User: A phenylalanine sits one residue from the end of my target, a pentapeptide repeat-containing protein from a Nitrospinota bacterium. What does a helical minibinder need to bind around it?

Target: MNMTREKLEQLIEEAAQKGEPLSLEGEDLSWADLSGCDLTDANLRGASLVRANLSGADLSGADLREADFRNADLEGAVLRDALLSDADVAGASFREADLVGADMEGVNFDEAIVEDAQFL

Starting binder: MLEKLRELMKQMNNEQQKKLIPALMRLKKKYGEIAAREGGEITPEIREAFMKELAEEMEEILRQQ

In silico complex, binder last:
């Protein structure tokens, strides 16, 4: 992992000032602390988020297609209308996450925690 | 109909919810394709048909337990 919390917050602020969605497509965000971050509409397609902390993050409308979430913490994250097609979520926790409207085509939740998650 | 779906969801445990996810995705794709062929708009009729079919899937899952 090479993304610090300070760098991430800088990128988020810069994207917001430009009025453009943040792009982290294909980035290695393994083990990153993204907790509570505003990642609304961000492009994280194909990113590695292995063991990342995304608890409480706002990923509404984010593009997470083909992202690697193995063992990530998404407890309480907001994923409304996010694109999760073909994401790998083995070992991830979506406890209390809001997944209403998310596109979860091709996602296998068998090894994920979904306790109290909302899908409708 | 939305409140009925929410009430059914409250009755489902985690294993049942995991079984519902593939069905939910299948139905969203089905009715999205129907809407695309019919002008691209999700009409009240399409929404109602989707919700009715989803409720039937949830009731079937609940009956298996």
């Amino acid at each position: 992992m090479n993304m610090t919390r300070e760098k991430l917050e800088q990128l988020i602020e810069e994207a917001a000032q430009k009025g453009e969605p943040l792009s982290l497509e294909g980035e290695d965000l393994s083990w990153a602390d993204l907790s509570g971050c505003d990642l609304t509409d961000a492009n994280l397609r194909g990113a590695s988020l292995v063991r990342a902390n995304l608890s409480g993050a706002d990923l509404s409308g984010a593009d997470l297609r083909e992202a690697d979430f193995r063992n990530a913490d998404l407890e309480g994250a907001v994923l409304r209308d996010a694109l999760l097609s073909d994401a790998d979520v083995a070992g991830a926790s979506f406890r209390e996450a809001d997944l209403v409207g998310a596109d979860m085509e091709g996602v296998n939740f068998d090894e994920a925690i979904v306790e109290d998650a909302q899908f409708l | 109909m939305l409140e009925k779906l929410r009430e059914l969801m409250k009755q489902m445990n985690n294993e049942q919810q995991k079984k519902l996810i593939p069905a939910l995705m299948r139905l969203k794709k089905k009715y999205g394709e129907i809407a695309a062929r019919e002008g691209g708009e999700i009409t009240p009729e399409i929404r109602e048909a989707f919700m009715k079919e989803l409720a039937e899937e949830m009731e079937e899952i609940l009956r298996q337990q």

Reply: That is the target's F119, in a site made of loops. All structures and binding effects here are a model's plausible guesses, not measurements. Each trial mutates the baseline, the best binder so far.

User: Would K to E at position 28 disrupt binding?

Reply: Yes, predicted binding is disrupted. K28, on the binder's second helix, hydrogen-bonds to the backbone of target A102. Glutamate cannot donate that bond, which may explain why the mutant has no reliable placement. The baseline stays.

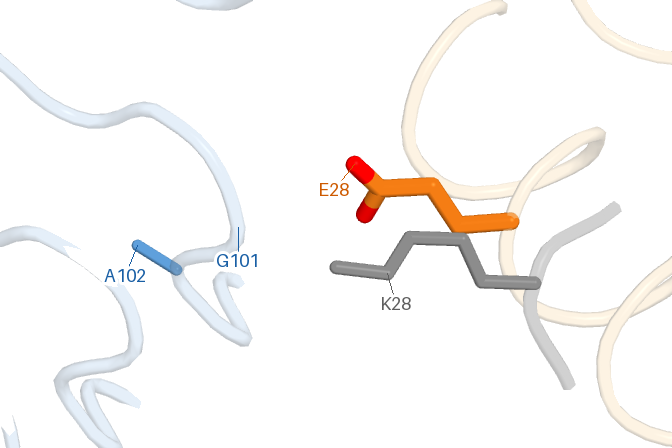
K to E at position 28 near target G101 and A102, with the old side chain gray, the new one orange and target residues blue. The close-ups each come from a single predicted structure, whose polar contacts are dashed; the discussion ignores those that don't recur across predictions.

User: Do I to M at position 21, L to V at 24 and M to F at 25 impair binding?

Reply: Yes, modelled binding is impaired. On the second helix, I21 meets target F109 and F119, L24 meets L120, and M25 lies along D103 to E105. Placement becomes uncertain although all three stay hydrophobic, suggesting that shape matters.

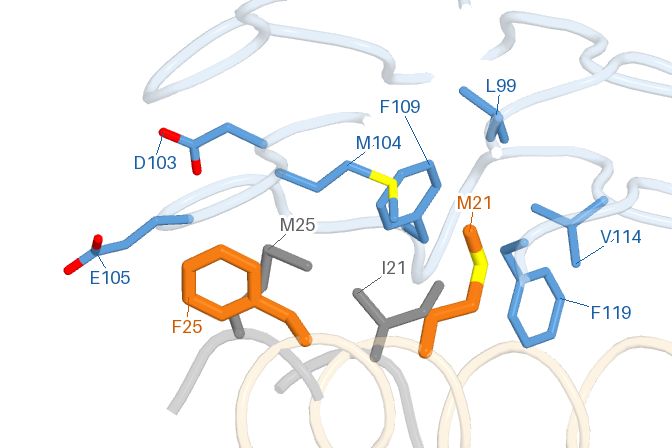
I to M at position 21 and M to F at 25, near target M104, F109 and F119.

User: Suppose someone changes M to D at position 9, I to S at 21 and M to Y at 58. An upgrade?

Reply: No, a predicted downgrade, with no settled pose. M9 and M58 reach target L120 from the first and third helices. More polar groups there and at binder position 21 probably weaken hydrophobic packing.

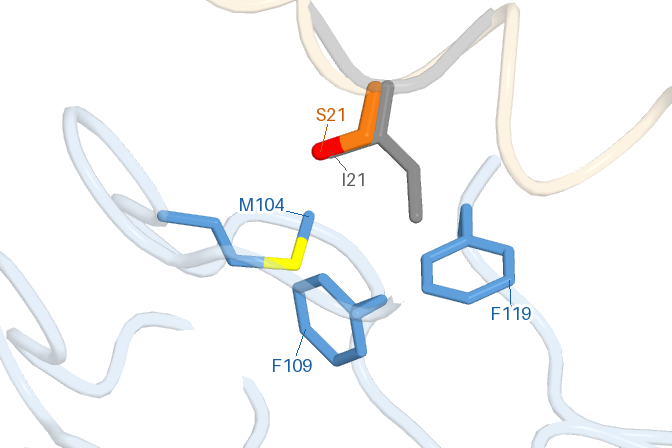
I to S at position 21, overlaid on the baseline pose near target M104, F109 and F119.

User: Consider N to L at position 14, M to L at 25 and L to I at 54. Do they raise, lower or preserve binding?

Reply: They lower predicted binding. Binder N14 rests against target E115, M25 against the M104 loop, and L54 against L120. The new contacts are uncertain, and no single mutation can be blamed.

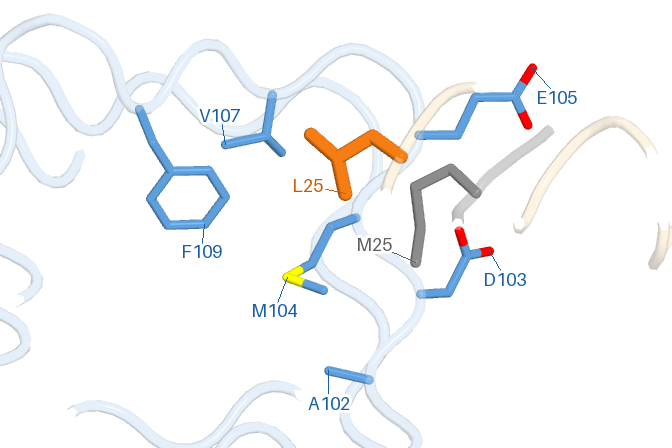
M to L at position 25, near target D103, M104 and E105.

User: Would N to K at position 14 count as affinity-maturing?

Reply: No, it erodes predicted affinity. Lysine might seem suited to the target's acidic E115, yet the mutant docks unconvincingly. Compact asparagine perhaps fits this part of the second helix better.

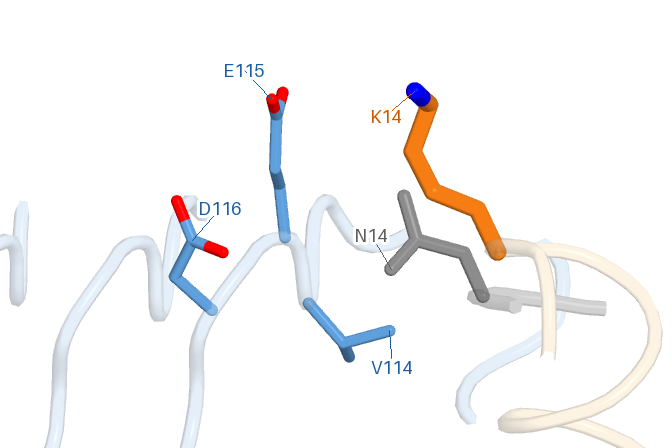
N to K at position 14, near target V114, E115 and D116.

User: What's L to F at position 20 likely to do?

Reply: Likely nothing, by the prediction. L20, on the second helix, has no consistent target contact. Phenylalanine reaches target F119 and L120, but binder L24 loses its contact with L120, possibly cancelling the gain. The mutation is not kept.

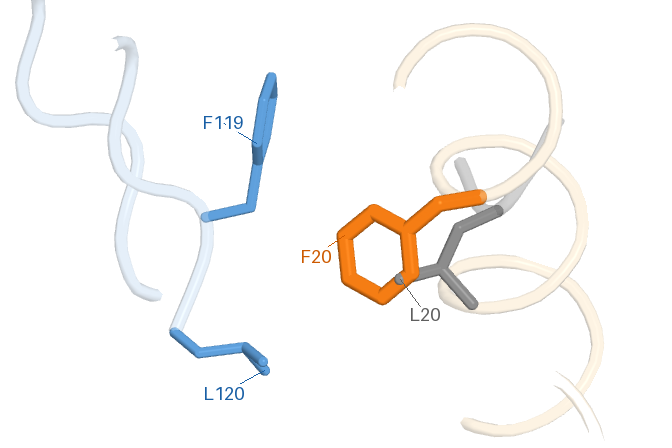
L to F at position 20, near target F119 and L120.

User: Would I to Q at position 21, K to D at 28 and M to L at 58 disrupt binding?

Reply: Yes, computed binding suffers, and the pose is unclear. Glutamine brings polarity toward target F109 and F119, aspartate cannot donate lysine's bond to target A102, and leucine shortens the reach toward target L120. Any could contribute.

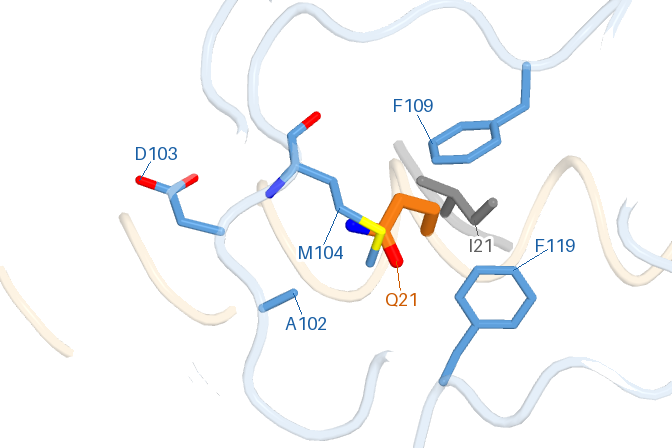
I to Q at position 21, overlaid on the baseline pose near target M104, F109 and F119.

User: Do M to F at position 9, N to V at 14 and L to Y at 54 impair binding?

Reply: Yes, predicted binding is impaired, and no dependable arrangement emerges. Two aromatic rings may crowd target L120, while valine removes the binder's amide beside target E115.

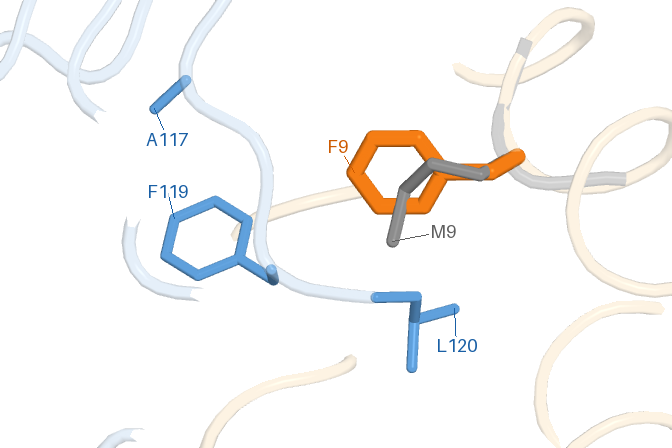
M to F at position 9, overlaid on the baseline pose near target A117, F119 and L120.

User: Suppose the only mutation is M to V at position 25. An upgrade?

Reply: No, more of a wash in the model. The smaller valine keeps target M104 and E105 but loses D103, while binder N14 gains a hydrogen bond to the backbone of target V114. The starting binder remains the baseline.

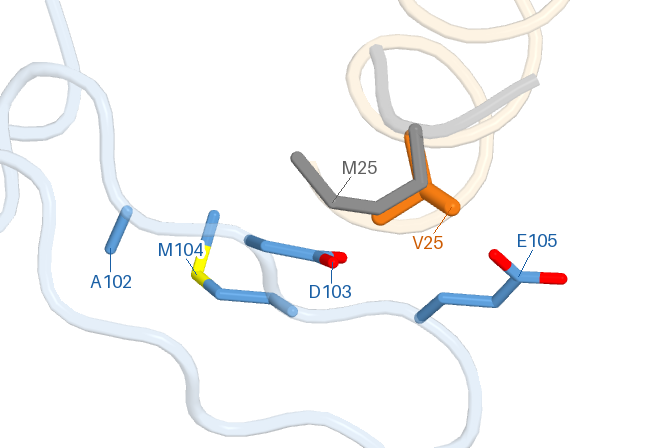
M to V at position 25, near target D103, M104 and E105.

User: Consider M to H at position 9, M to V at 25 and A to L at 55. Is binding raised, lowered or preserved?

Reply: Predicted binding is raised, and this becomes the baseline. Where methionine touched target L120, histidine also touches F119 and hydrogen-bonds to its backbone. V25 behaves as before, and L55, on the third helix, makes no lasting target contact.

Elsewhere, binder N14 gains a bond to the target backbone at V114, and Q17 at V114 and A117. Binder K18 and L54 stop packing against target F109 and L120, respectively. Histidine is a plausible contributor, but its effect is not isolated.

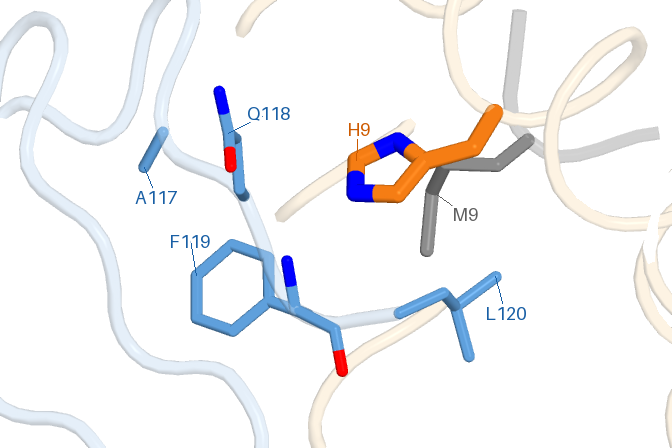
M to H at position 9, near target Q118, F119 and L120.

User: Would K to A at position 18 be affinity-maturing?

Reply: No, it sharply erodes predicted affinity. From the second helix, K18 hydrogen-bonds to the backbone of target D110 and A112 and leans on V114. Alanine has neither the reach nor the amino group, presumably why the pose becomes unreliable.

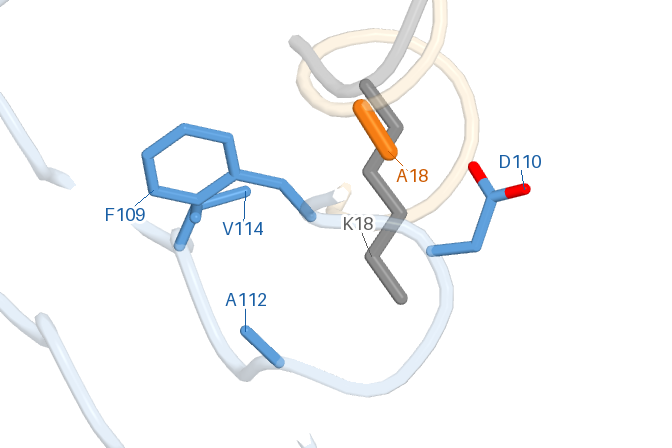
K to A at position 18, near target D110, A112 and V114.

User: What are N to A at position 14, K to P at 18 and L to A at 24 likely to do?

Reply: Likely diminish binding greatly, with no clear complex predicted. The binder gives up N14's bonds to the backbone of target V114 and E115, K18's bonds, and L24's bulk against target L120. Proline may also distort the helix.

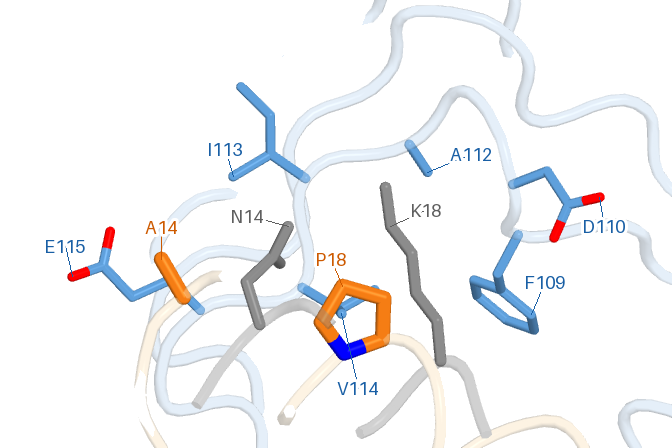
K to P at position 18 and N to A at 14, near target D110, A112, V114 and E115.

User: Would N to M at position 14, L to Y at 24 and K to A at 29 disrupt binding?

Reply: Yes, modelled binding is severely disrupted, leaving the pose in doubt. The binder loses N14's amide and K29's salt bridge with target E105, and tyrosine may crowd target L120. Their effects cannot be separated.

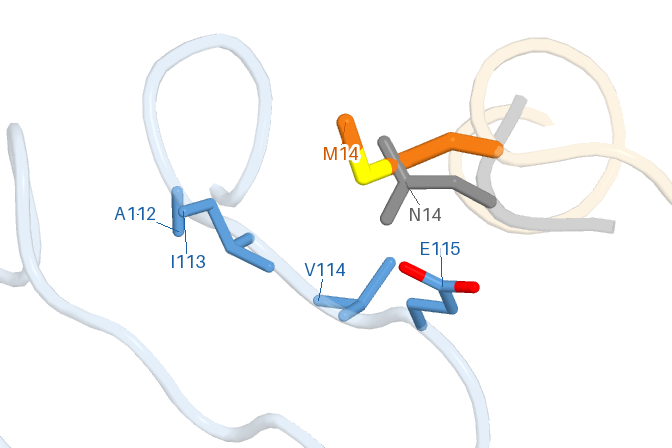
N to M at position 14, near target V114 and E115.

User: Do L to N at position 5, N to T at 14 and I to L at 21 impair binding?

Reply: Yes, predicted binding is badly impaired. L5, on the first helix, only grazes target L120, but binder N14 bonds to the target backbone and I21 nestles among target M104, F109 and F119. The new contacts are unresolved, though even similar side chains may fit poorly here.

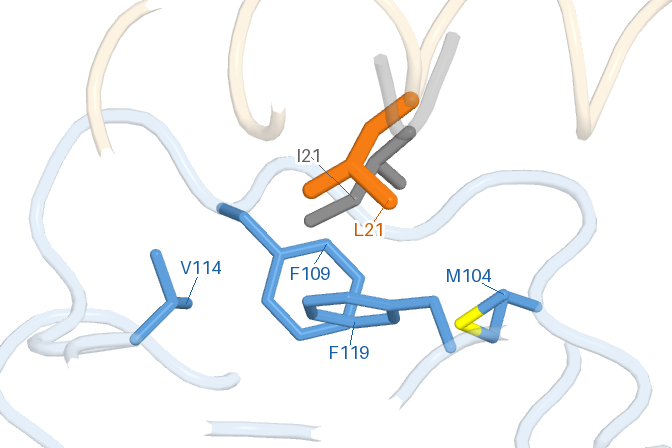
I to L at position 21, near target M104, F109 and F119.

User: Suppose someone changes I to W at position 21. An upgrade?

Reply: No, a large predicted downgrade, without a trustworthy pose. Tryptophan is probably too bulky for the space isoleucine fills among target M104, F109 and F119.

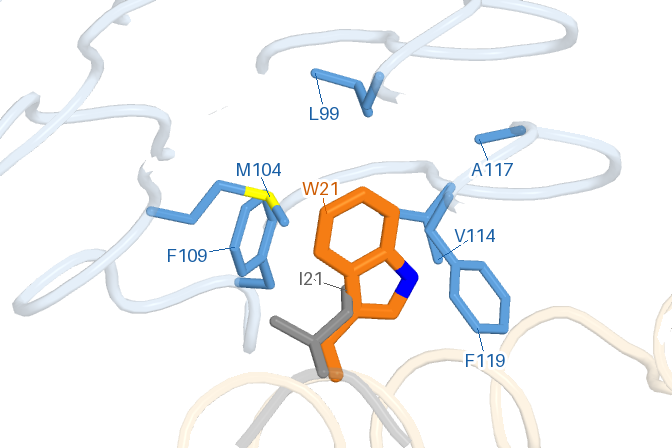
I to W at position 21, near target M104, F109, V114 and F119.

User: Consider L to F at position 20 on the current baseline. Does it raise, lower or preserve binding?

Reply: It raises predicted binding and joins the baseline. Leucine makes no steady contact, whereas the ring lies against target F119 and L120. It meets the same residues in its earlier, neutral trial, so these contacts alone don't explain the gain. The intervening mutations presumably matter.

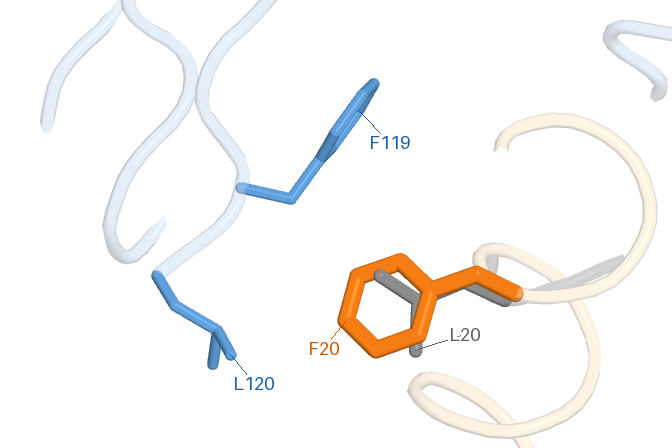
L to F at position 20, near target F119 and L120.

User: Would Q to M at position 17, F to L at 20 and L to D at 24 mature affinity?

Reply: No, computed affinity falls steeply, and placement is uncertain. The binder loses Q17's bonds to the target backbone and F20's ring. Aspartate also puts a possibly costly charge where L24 brushes the target's hydrophobic M104, F119 and L120.

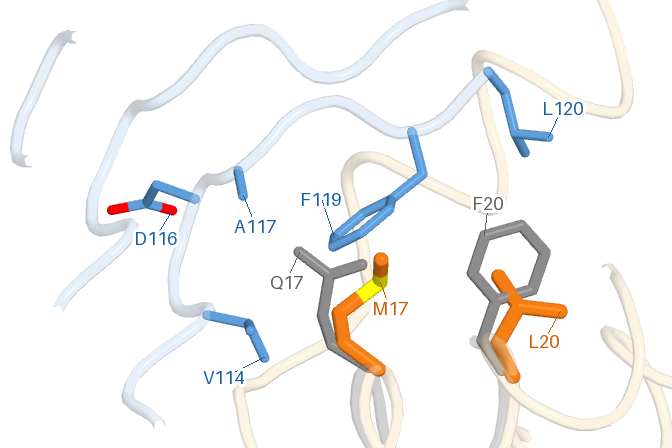
Q to M at position 17 and F to L at 20, near target V114, A117, F119 and L120.

User: What's Q to L at position 17 likely to do?

Reply: Likely enhance binding, the model suggests, so it is kept. This second-helix position gives up hydrogen bonds to the backbone of target V114 and A117 but still touches V114 and F119. Leucine may suit those nonpolar neighbours better and cost less to bury.

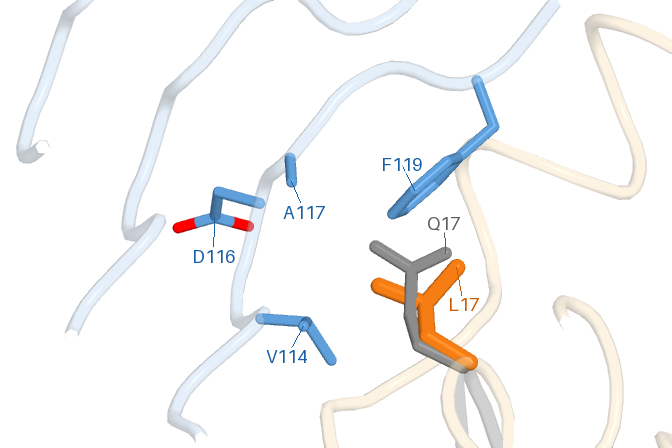
Q to L at position 17, near target V114, A117 and F119.

User: Which design is best overall, and what does this target want?

Reply: The best carries H9, L17, F20, V25 and L55, and is predicted to bind far better than the start, with a confidently modelled interface.

Final binder: MLEKLRELHKQMNNEQLKKFIPALVRLKKKYGEIAAREGGEITPEIREAFMKELLEEMEEILRQQ

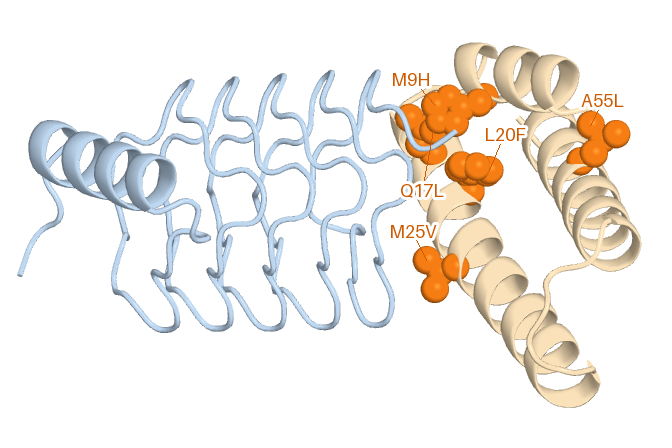
The final complex, with the target pale blue, the binder pale orange and mutated side chains as orange spheres.

The predictions favor a hydrophobic centre around target F119: leucine at binder position 17, phenylalanine at 20 in this background, and isoleucine at 21, which also meets target M104, F109 and V114. Binder R6 and M58 flank target L120, and valine suffices at position 25 against target M104 and E105.

Around that centre, they favor polar side chains that grip the target's backbone: binder H9 at F119, N14 at V114 and E115, and K18 at D110 and A112. Binder K29 adds a salt bridge to target E105.

They argue against lysine at binder position 14, alanine at 18, tryptophan at 21 and glutamate at 28. Polar residues at 21 and charge at 24 also look risky, though that evidence comes only from combined mutations.